# Editing a nanobody against a SpaA pilin-related protein

The surface this nanobody covers is a patch of strands and loops, with hydrophobic side chains set among polar and charged ones. It belongs to a SpaA isopeptide-forming pilin-related protein from Prolixibacteraceae.

The target, possibly one domain of that protein: MKRFNLIAVLTLVLSIWSCTDEEYVKPAPQLQIAVISKYLTPIDGANVTLYNTENDLLMKTDPISTLQTDQAGQALFENLEEQRYFFYVEKDGLDNTSDVAATKNAIETGQRFEVVVKIATPIEY

The starting nanobody: QVQLVESGGGLVQAGGSLRLSCAASGSRSWIPAMGWYRQAPGKQRELVAAILSNGEIQYADSVKGRFTLSRDNAKNTVYLQMNSLKPEDTAVYYCNVLAGTQYWGQGTQVTVSS

Backbone model:
Amino acid sequence: MKRFNLIAVLTLVLSIWSCTDEEYVKPAPQLQIAVISKYLTPIDGANVTLYNTENDLLMKTDPISTLQTDQAGQALFENLEEQRYFFYVEKDGLDNTSDVAATKNAIETGQRFEVVVKIATPIEY
Amino acid sequence: QVQLVESGGGLVQAGGSLRLSCAASGSRSWIPAMGWYRQAPGKQRELVAAILSNGEIQYADSVKGRFTLSRDNAKNTVYLQMNSLKPEDTAVYYCNVLAGTQYWGQGTQVTVSS
């Protein structure tokens, strides 16, 4: 019995099946933070530190990473998880204690979340 | 490379209304903030109103309740509705867009006569 054509067809079918899933890969969540003054000017060189939880932010424990904003006042965090993120932003004695310090919701795969953060004179408790 | 197209200025009597618009075009950079500044003769440029990409709006105290800022995100356009205009609102109004850096419009004259 000549089964060569069956083996060749099976090999071709397997090759076709293996190529379809590689055309669509969503990137991991990204968080882009723009840092501005109270006059809406971009802040170059601000330190942006991410935390997993509000408690870690408040205590400044177990930071995920720190980036500095560029000349546009922006920092981009890549390869994140699907969760809420908390952040501390500071430069030259100004910080974000009087403004936003977290994503509103969990960030999602395939999306770049964009947050504007103002820095000003720190708030004490 | 952001280009700004301003319109809507002019001469109006006190108590009147004007609507300014500013459309930002060019680079597809994220625009964290857009708004309006003004400068009267002999005075420094001051913030009038600005809207952040999250929808937060700030107004100068002198215009609260009279001016309303809105943004059409699909068109990257801001509108400043100016009601109950006063002679002290007379100034050159500048569109301001934060997109990598601050971009400024040419300015549009608003004149409020008594």

Numbering runs sequentially along each chain, not by an antibody scheme, and CDR1 to CDR3 are the nanobody's binding loops. All structures and outcomes here are computed, not measured. Each design is built on and compared with the best so far, called the working design. At the outset that is the starting nanobody, which has no reliable placement on the target.

## R to L at position 28, W to F at position 30

Both residues sit in CDR1, and their starting contacts are unknown. Would these edits hurt the binder's grip?

Prediction: No, they should improve it.

The nanobody now settles into place, with F30 against target Q32, A34 and E114, while L28 makes no lasting contact. Either edit could be responsible, and both enter the working design.

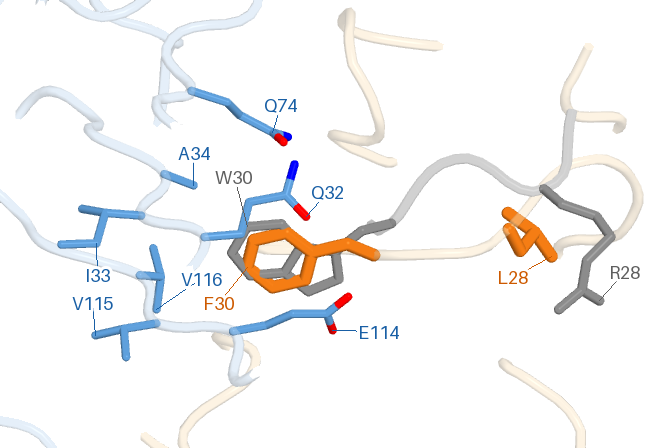
W to F at position 30 and R to L at position 28, with old side chains gray, new ones orange, and target residues including Q32, A34 and E114 blue. Each close-up shows one of several predicted models, with close polar atoms joined by dashes; the text follows the consensus of the predictions, so the two can differ.

## S to I at position 29, P to S at position 32

In CDR1, S29 grazes target E114, and P32 rests on target A34 and V116. If we make these edits, do we lose affinity?

Prediction: Yes, predicted affinity falls sharply.

No dependable pose remains. Polar serine may suit that hydrophobic spot poorly, though the isoleucine could also be at fault.

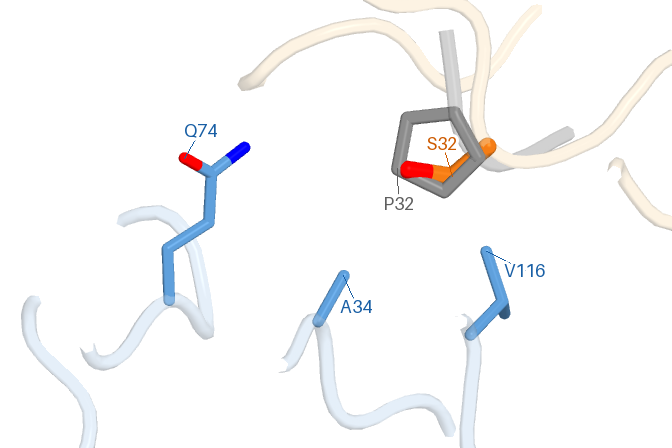
P to S at position 32, beside target A34, Q74 and V116.

## L to S at position 98

L98 in CDR3 leans on target P42. Is the serine variant going to bind worse?

Prediction: Yes, it is expected to bind worse.

Its placement becomes uncertain. Serine is probably too small and polar to replace leucine against the proline ring.

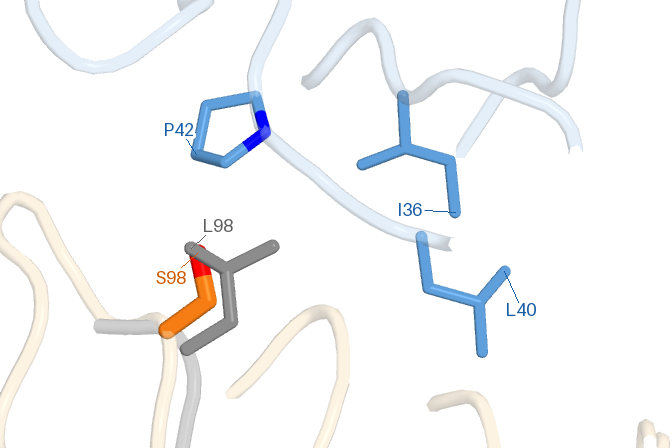
L to S at position 98, with target I36, L40 and P42.

## F to Y at position 30, L to I at position 52

Binder F30 covers target Q32, A34 and E114, while L52 in CDR2 meets target I36 and L40. What is the impact on binding?

Prediction: Strongly negative, most likely.

The model finds no convincing pose. An added hydroxyl or a shifted branch may be enough to spoil a close fit.

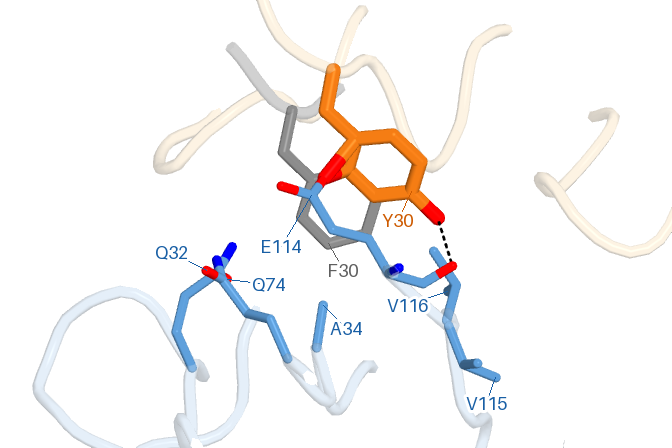
F to Y at position 30, near target Q32, A34 and E114.

## F to L at position 30, S to A at position 53

Binder F30 lies on the target's strands, and S53 in CDR2 brushes target V116. Do these edits hurt binding?

Prediction: Yes, modelled binding suffers badly.

The complex has no trustworthy arrangement. Leucine may be a poor substitute for a flat aromatic ring, but this design does not separate the edits.

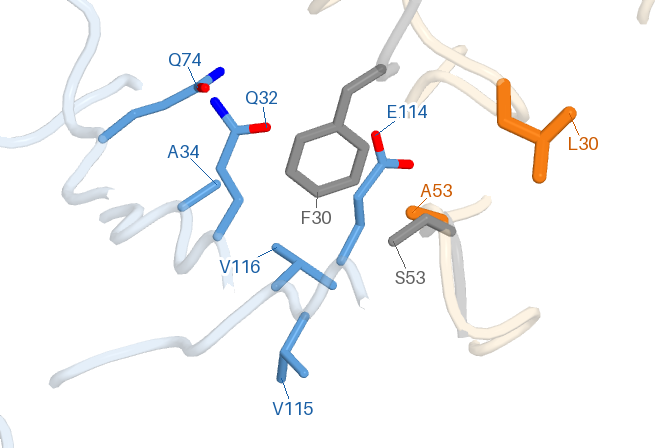
F to L at position 30 and S to A at position 53, laid onto the earlier pose near target Q32, A34 and V116.

## F to P at position 30, L to F at position 52

These edits replace the binder's ring over target A34 and its leucine against target I36 and L40. Would they loosen its grip?

Prediction: Yes, they should weaken it greatly.

No clear pose emerges. Proline removes the aromatic surface and constrains the backbone, while phenylalanine may crowd position 52.

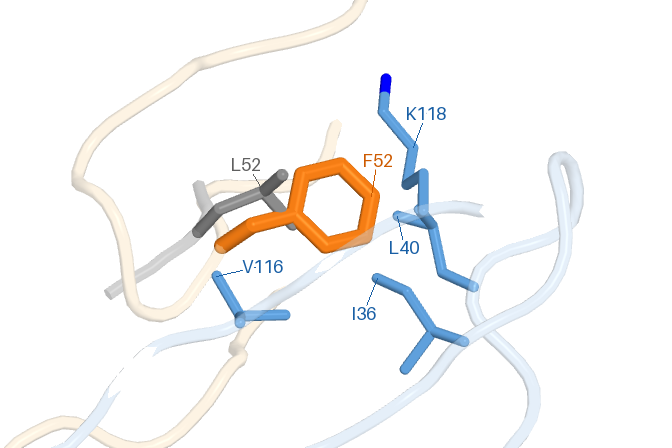
L to F at position 52, overlaid on the earlier pose beside target I36 and L40.

## A to V at position 50

A50 in CDR2 only just reaches target L40. If we enlarge it, do we lose affinity?

Prediction: Yes, computed affinity falls.

The nanobody no longer docks reliably, which suggests there is little room for a branched side chain.

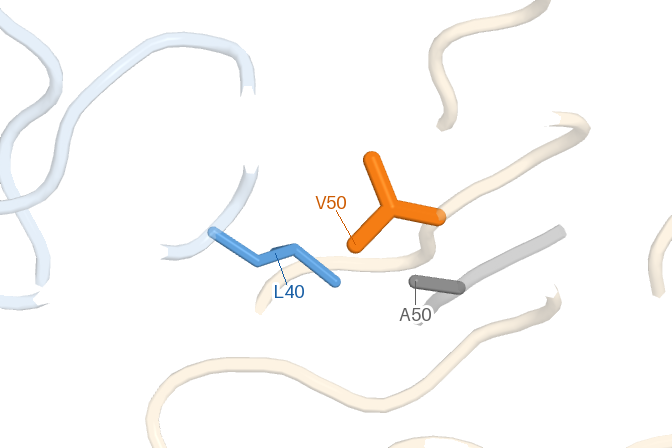
A to V at position 50, next to target L40.

## L to S at position 52, Q to W at position 102

Binder L52 contacts target I36 and L40, and Q102 in CDR3 rests against target P42. Is this variant going to bind worse?

Prediction: Yes, far worse in the model.

Its position is unresolved. Serine gives up hydrophobic surface and tryptophan adds bulk, and either could explain the loss.

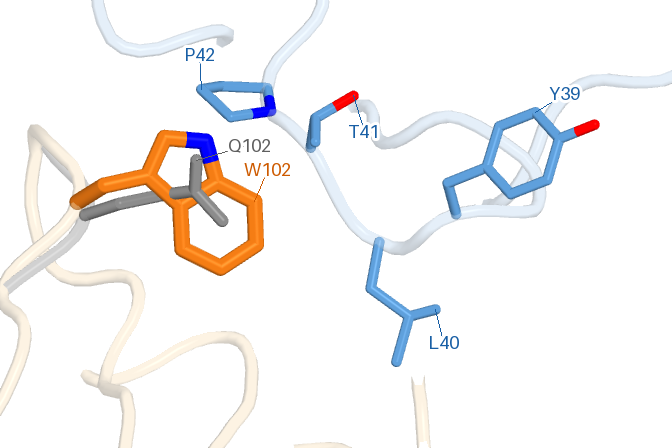
Q to W at position 102, placed on the earlier pose near target Y39, L40 and P42.

## G to R at position 100

G100 in CDR3 skims target A72 and Q74. How does arginine here affect binding?

Prediction: Very favorably, most likely.

R100 forms a salt bridge with target D70, lies against A72 and hydrogen bonds to Q74. Its long, positive side chain reaches partners that glycine cannot, apparently outweighing the loss of packing between binder Q102 and target P42. The edit joins the working design.

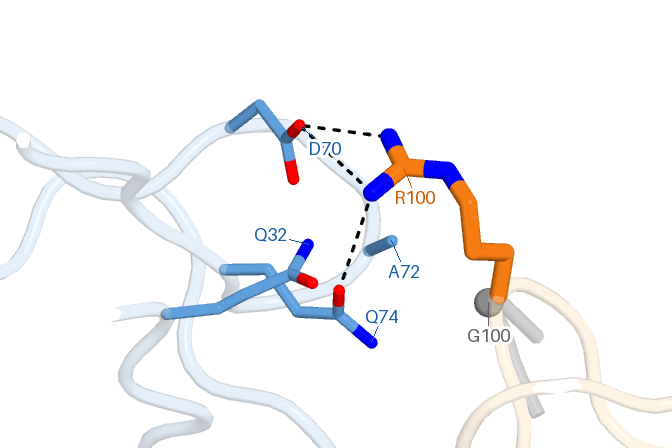
G to R at position 100, with target D70, A72 and Q74.

## F to S at position 30, R to L at position 100

Binder F30 sits on target Q32, A34 and E114, and binder R100 pairs with target D70. Does replacing them hurt binding?

Prediction: Yes, predicted binding is much weaker.

The nanobody loses its defined placement, plausibly because the ring, the charge or both are needed.

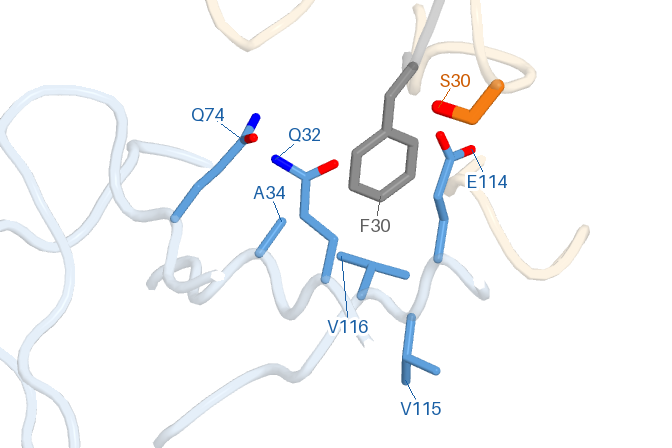
F to S at position 30, superimposed on the earlier pose near target Q32, A34 and E114.

## S to A at position 53, A to M at position 99

Binder S53 lightly touches target V116, as A99 in CDR3 does target Q74. Would these edits hurt the grip?

Prediction: No, binding should hold steady.

Both new residues remain at the margin of the interface, which probably explains the tolerance. Neither edit is carried forward from this design.

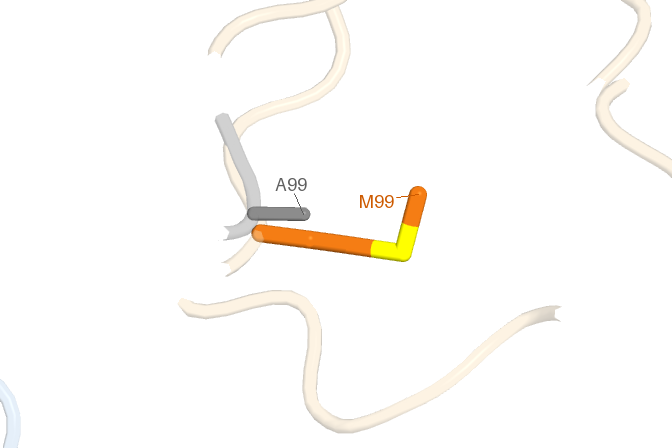
A to M at position 99, with no target residue close enough to draw.

## P to V at position 32, A to M at position 99

Binder P32 lies against target A34 and V116, while binder A99 grazes target Q74. Do we lose affinity with this pair?

Prediction: No, we are expected to gain it.

V32 keeps the same partners, M99 stays peripheral, and binder R100 loses its hydrogen bond to target Q74. These contacts do not explain the gain. Valine may fit better or relax the loop, but neither edit is tested alone. Both enter the working design.

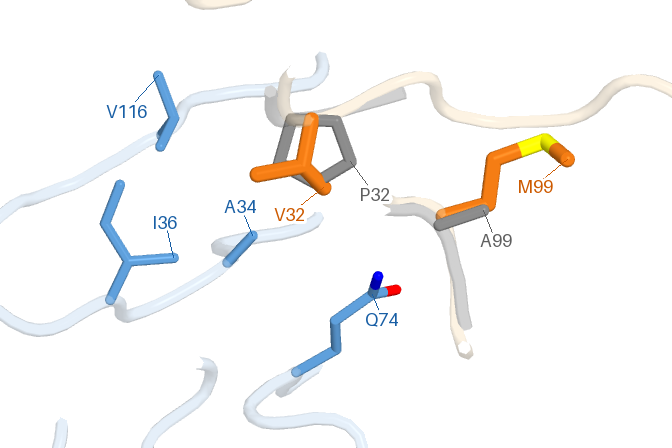
P to V at position 32 and A to M at position 99, with target A34, Q74 and V116.

## S to A at position 53

Binder S53 still makes only glancing contact with target V116. Is alanine alone going to bind worse?

Prediction: No, it should bind about equally.

A53 sits more fully against target V116, but that small contact seems to add little. The working design is unchanged.

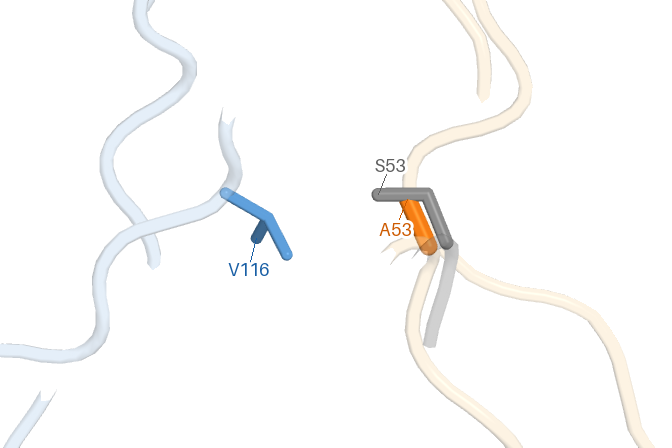
S to A at position 53, beside target V116.

## F to W at position 30, Q to D at position 58

Binder F30 now covers target Q32, A34, E114 and V115. Q58 in CDR2 rests on target L40 and hydrogen bonds to target K118 and the backbone of K38. What is the impact on binding?

Prediction: Negligible, most likely.

W30 additionally reaches target Q74. D58 trades glutamine's contacts for a salt bridge with target K118, and binder Y37 gains a hydrogen bond to the backbone of target Y39. Gains and losses may cancel, and the working design stays as it is.

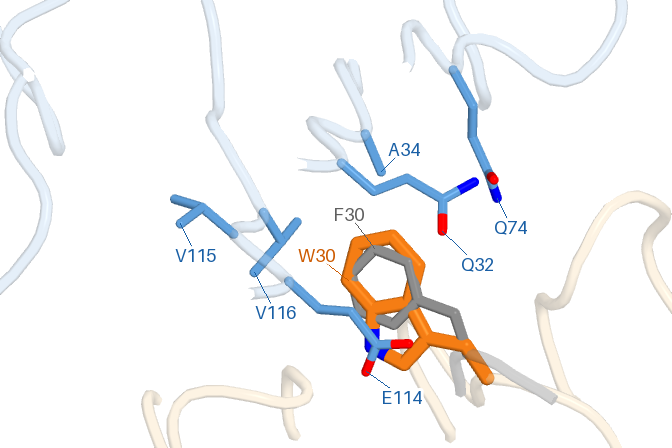
F to W at position 30, among target Q32, A34, Q74 and E114.

## N to L at position 54, Q to E at position 58

In CDR2, N54 leans on target V116, and Q58 engages target K38, L40 and K118. Do these edits hurt binding?

Prediction: Yes, they hurt modelled binding.

L54 only brushes target E114 and V115, while binder F30 picks up target V116. E58 stays on target L40 and forms a salt bridge with K118, but lacks the amide to donate a hydrogen bond to the K38 backbone. That loss, or looser packing at position 54, may outweigh the new charge pair.

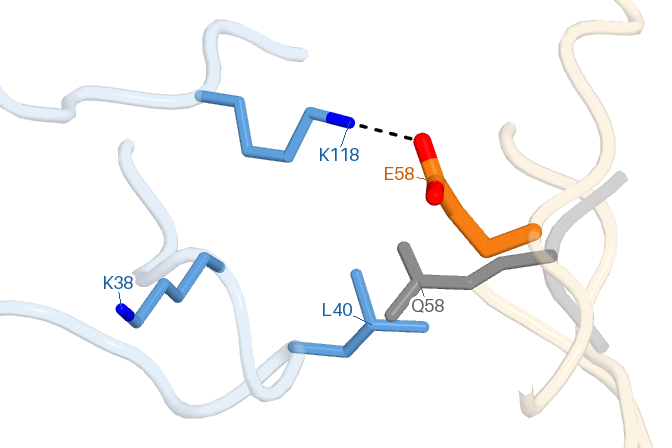
Q to E at position 58, with target K38, L40 and K118.

## S to A at position 53, Q to D at position 102

Binder S53 and Q102 make faint contact with target V116 and L40, respectively. Would these edits weaken the grip?

Prediction: No, they should strengthen it.

A53 only grazes target V116, and D102 has no persistent partner. Since alanine alone changes little in the same working design, aspartate likely makes the difference, though the contacts do not show why. Both edits are kept.

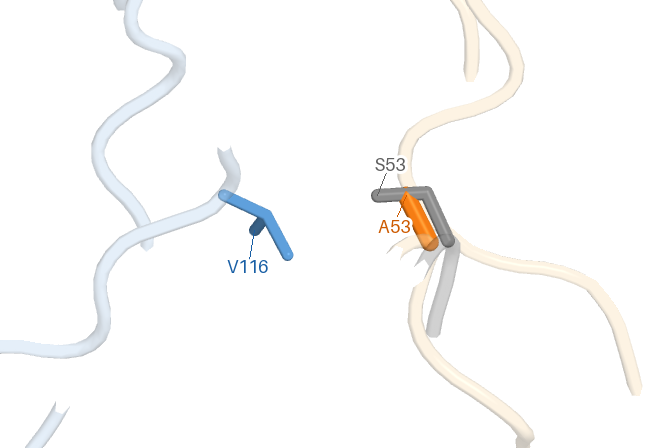
S to A at position 53, next to target V116.

## What this target wants from a binder

The best design overall carries L28, F30, V32, A53, M99, R100 and D102. It has a confidently modelled interface and is predicted to bind far better than the starting nanobody.

Its sequence: QVQLVESGGGLVQAGGSLRLSCAASGSLSFIVAMGWYRQAPGKQRELVAAILANGEIQYADSVKGRFTLSRDNAKNTVYLQMNSLKPEDTAVYYCNVLMRTDYWGQGTQVTVSS

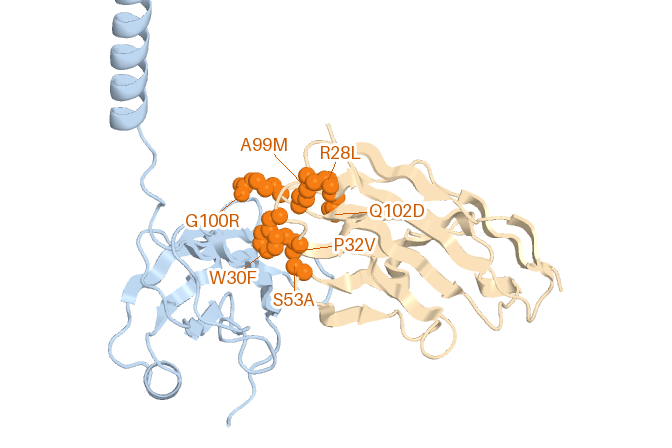
The whole final complex, with the target pale blue, the binder pale orange, and side chains that differ from the start as orange spheres.

The predictions favor a hydrophobic center. On the target's strands, that means an aromatic residue at binder position 30 over target Q32, A34, E114 and V115, and a compact nonpolar one at position 32 against target A34 and V116. Binder leucines cover the neighboring patch: framework L47 meets target L40, L52 meets target I36 and L40, and L98 meets target P42.

Around that center, they favor well-placed polar groups. The clearest is arginine at binder position 100, paired with target D70. Binder Q58 hydrogen bonds to target K118 and the K38 backbone, and binder N54 rests on target V116. Binder E56 forms a salt bridge with target K118, despite lying near the like charge of target D99. Aspartate at binder position 102 also appears to help.

The predictions argue against serine at binder position 98 and valine at position 50. Nonaromatic residues at position 30 and replacements for L52 also look risky, although that evidence comes from paired edits. An extra salt bridge is not enough in itself, as neither design with an acidic residue at position 58 improves predicted binding.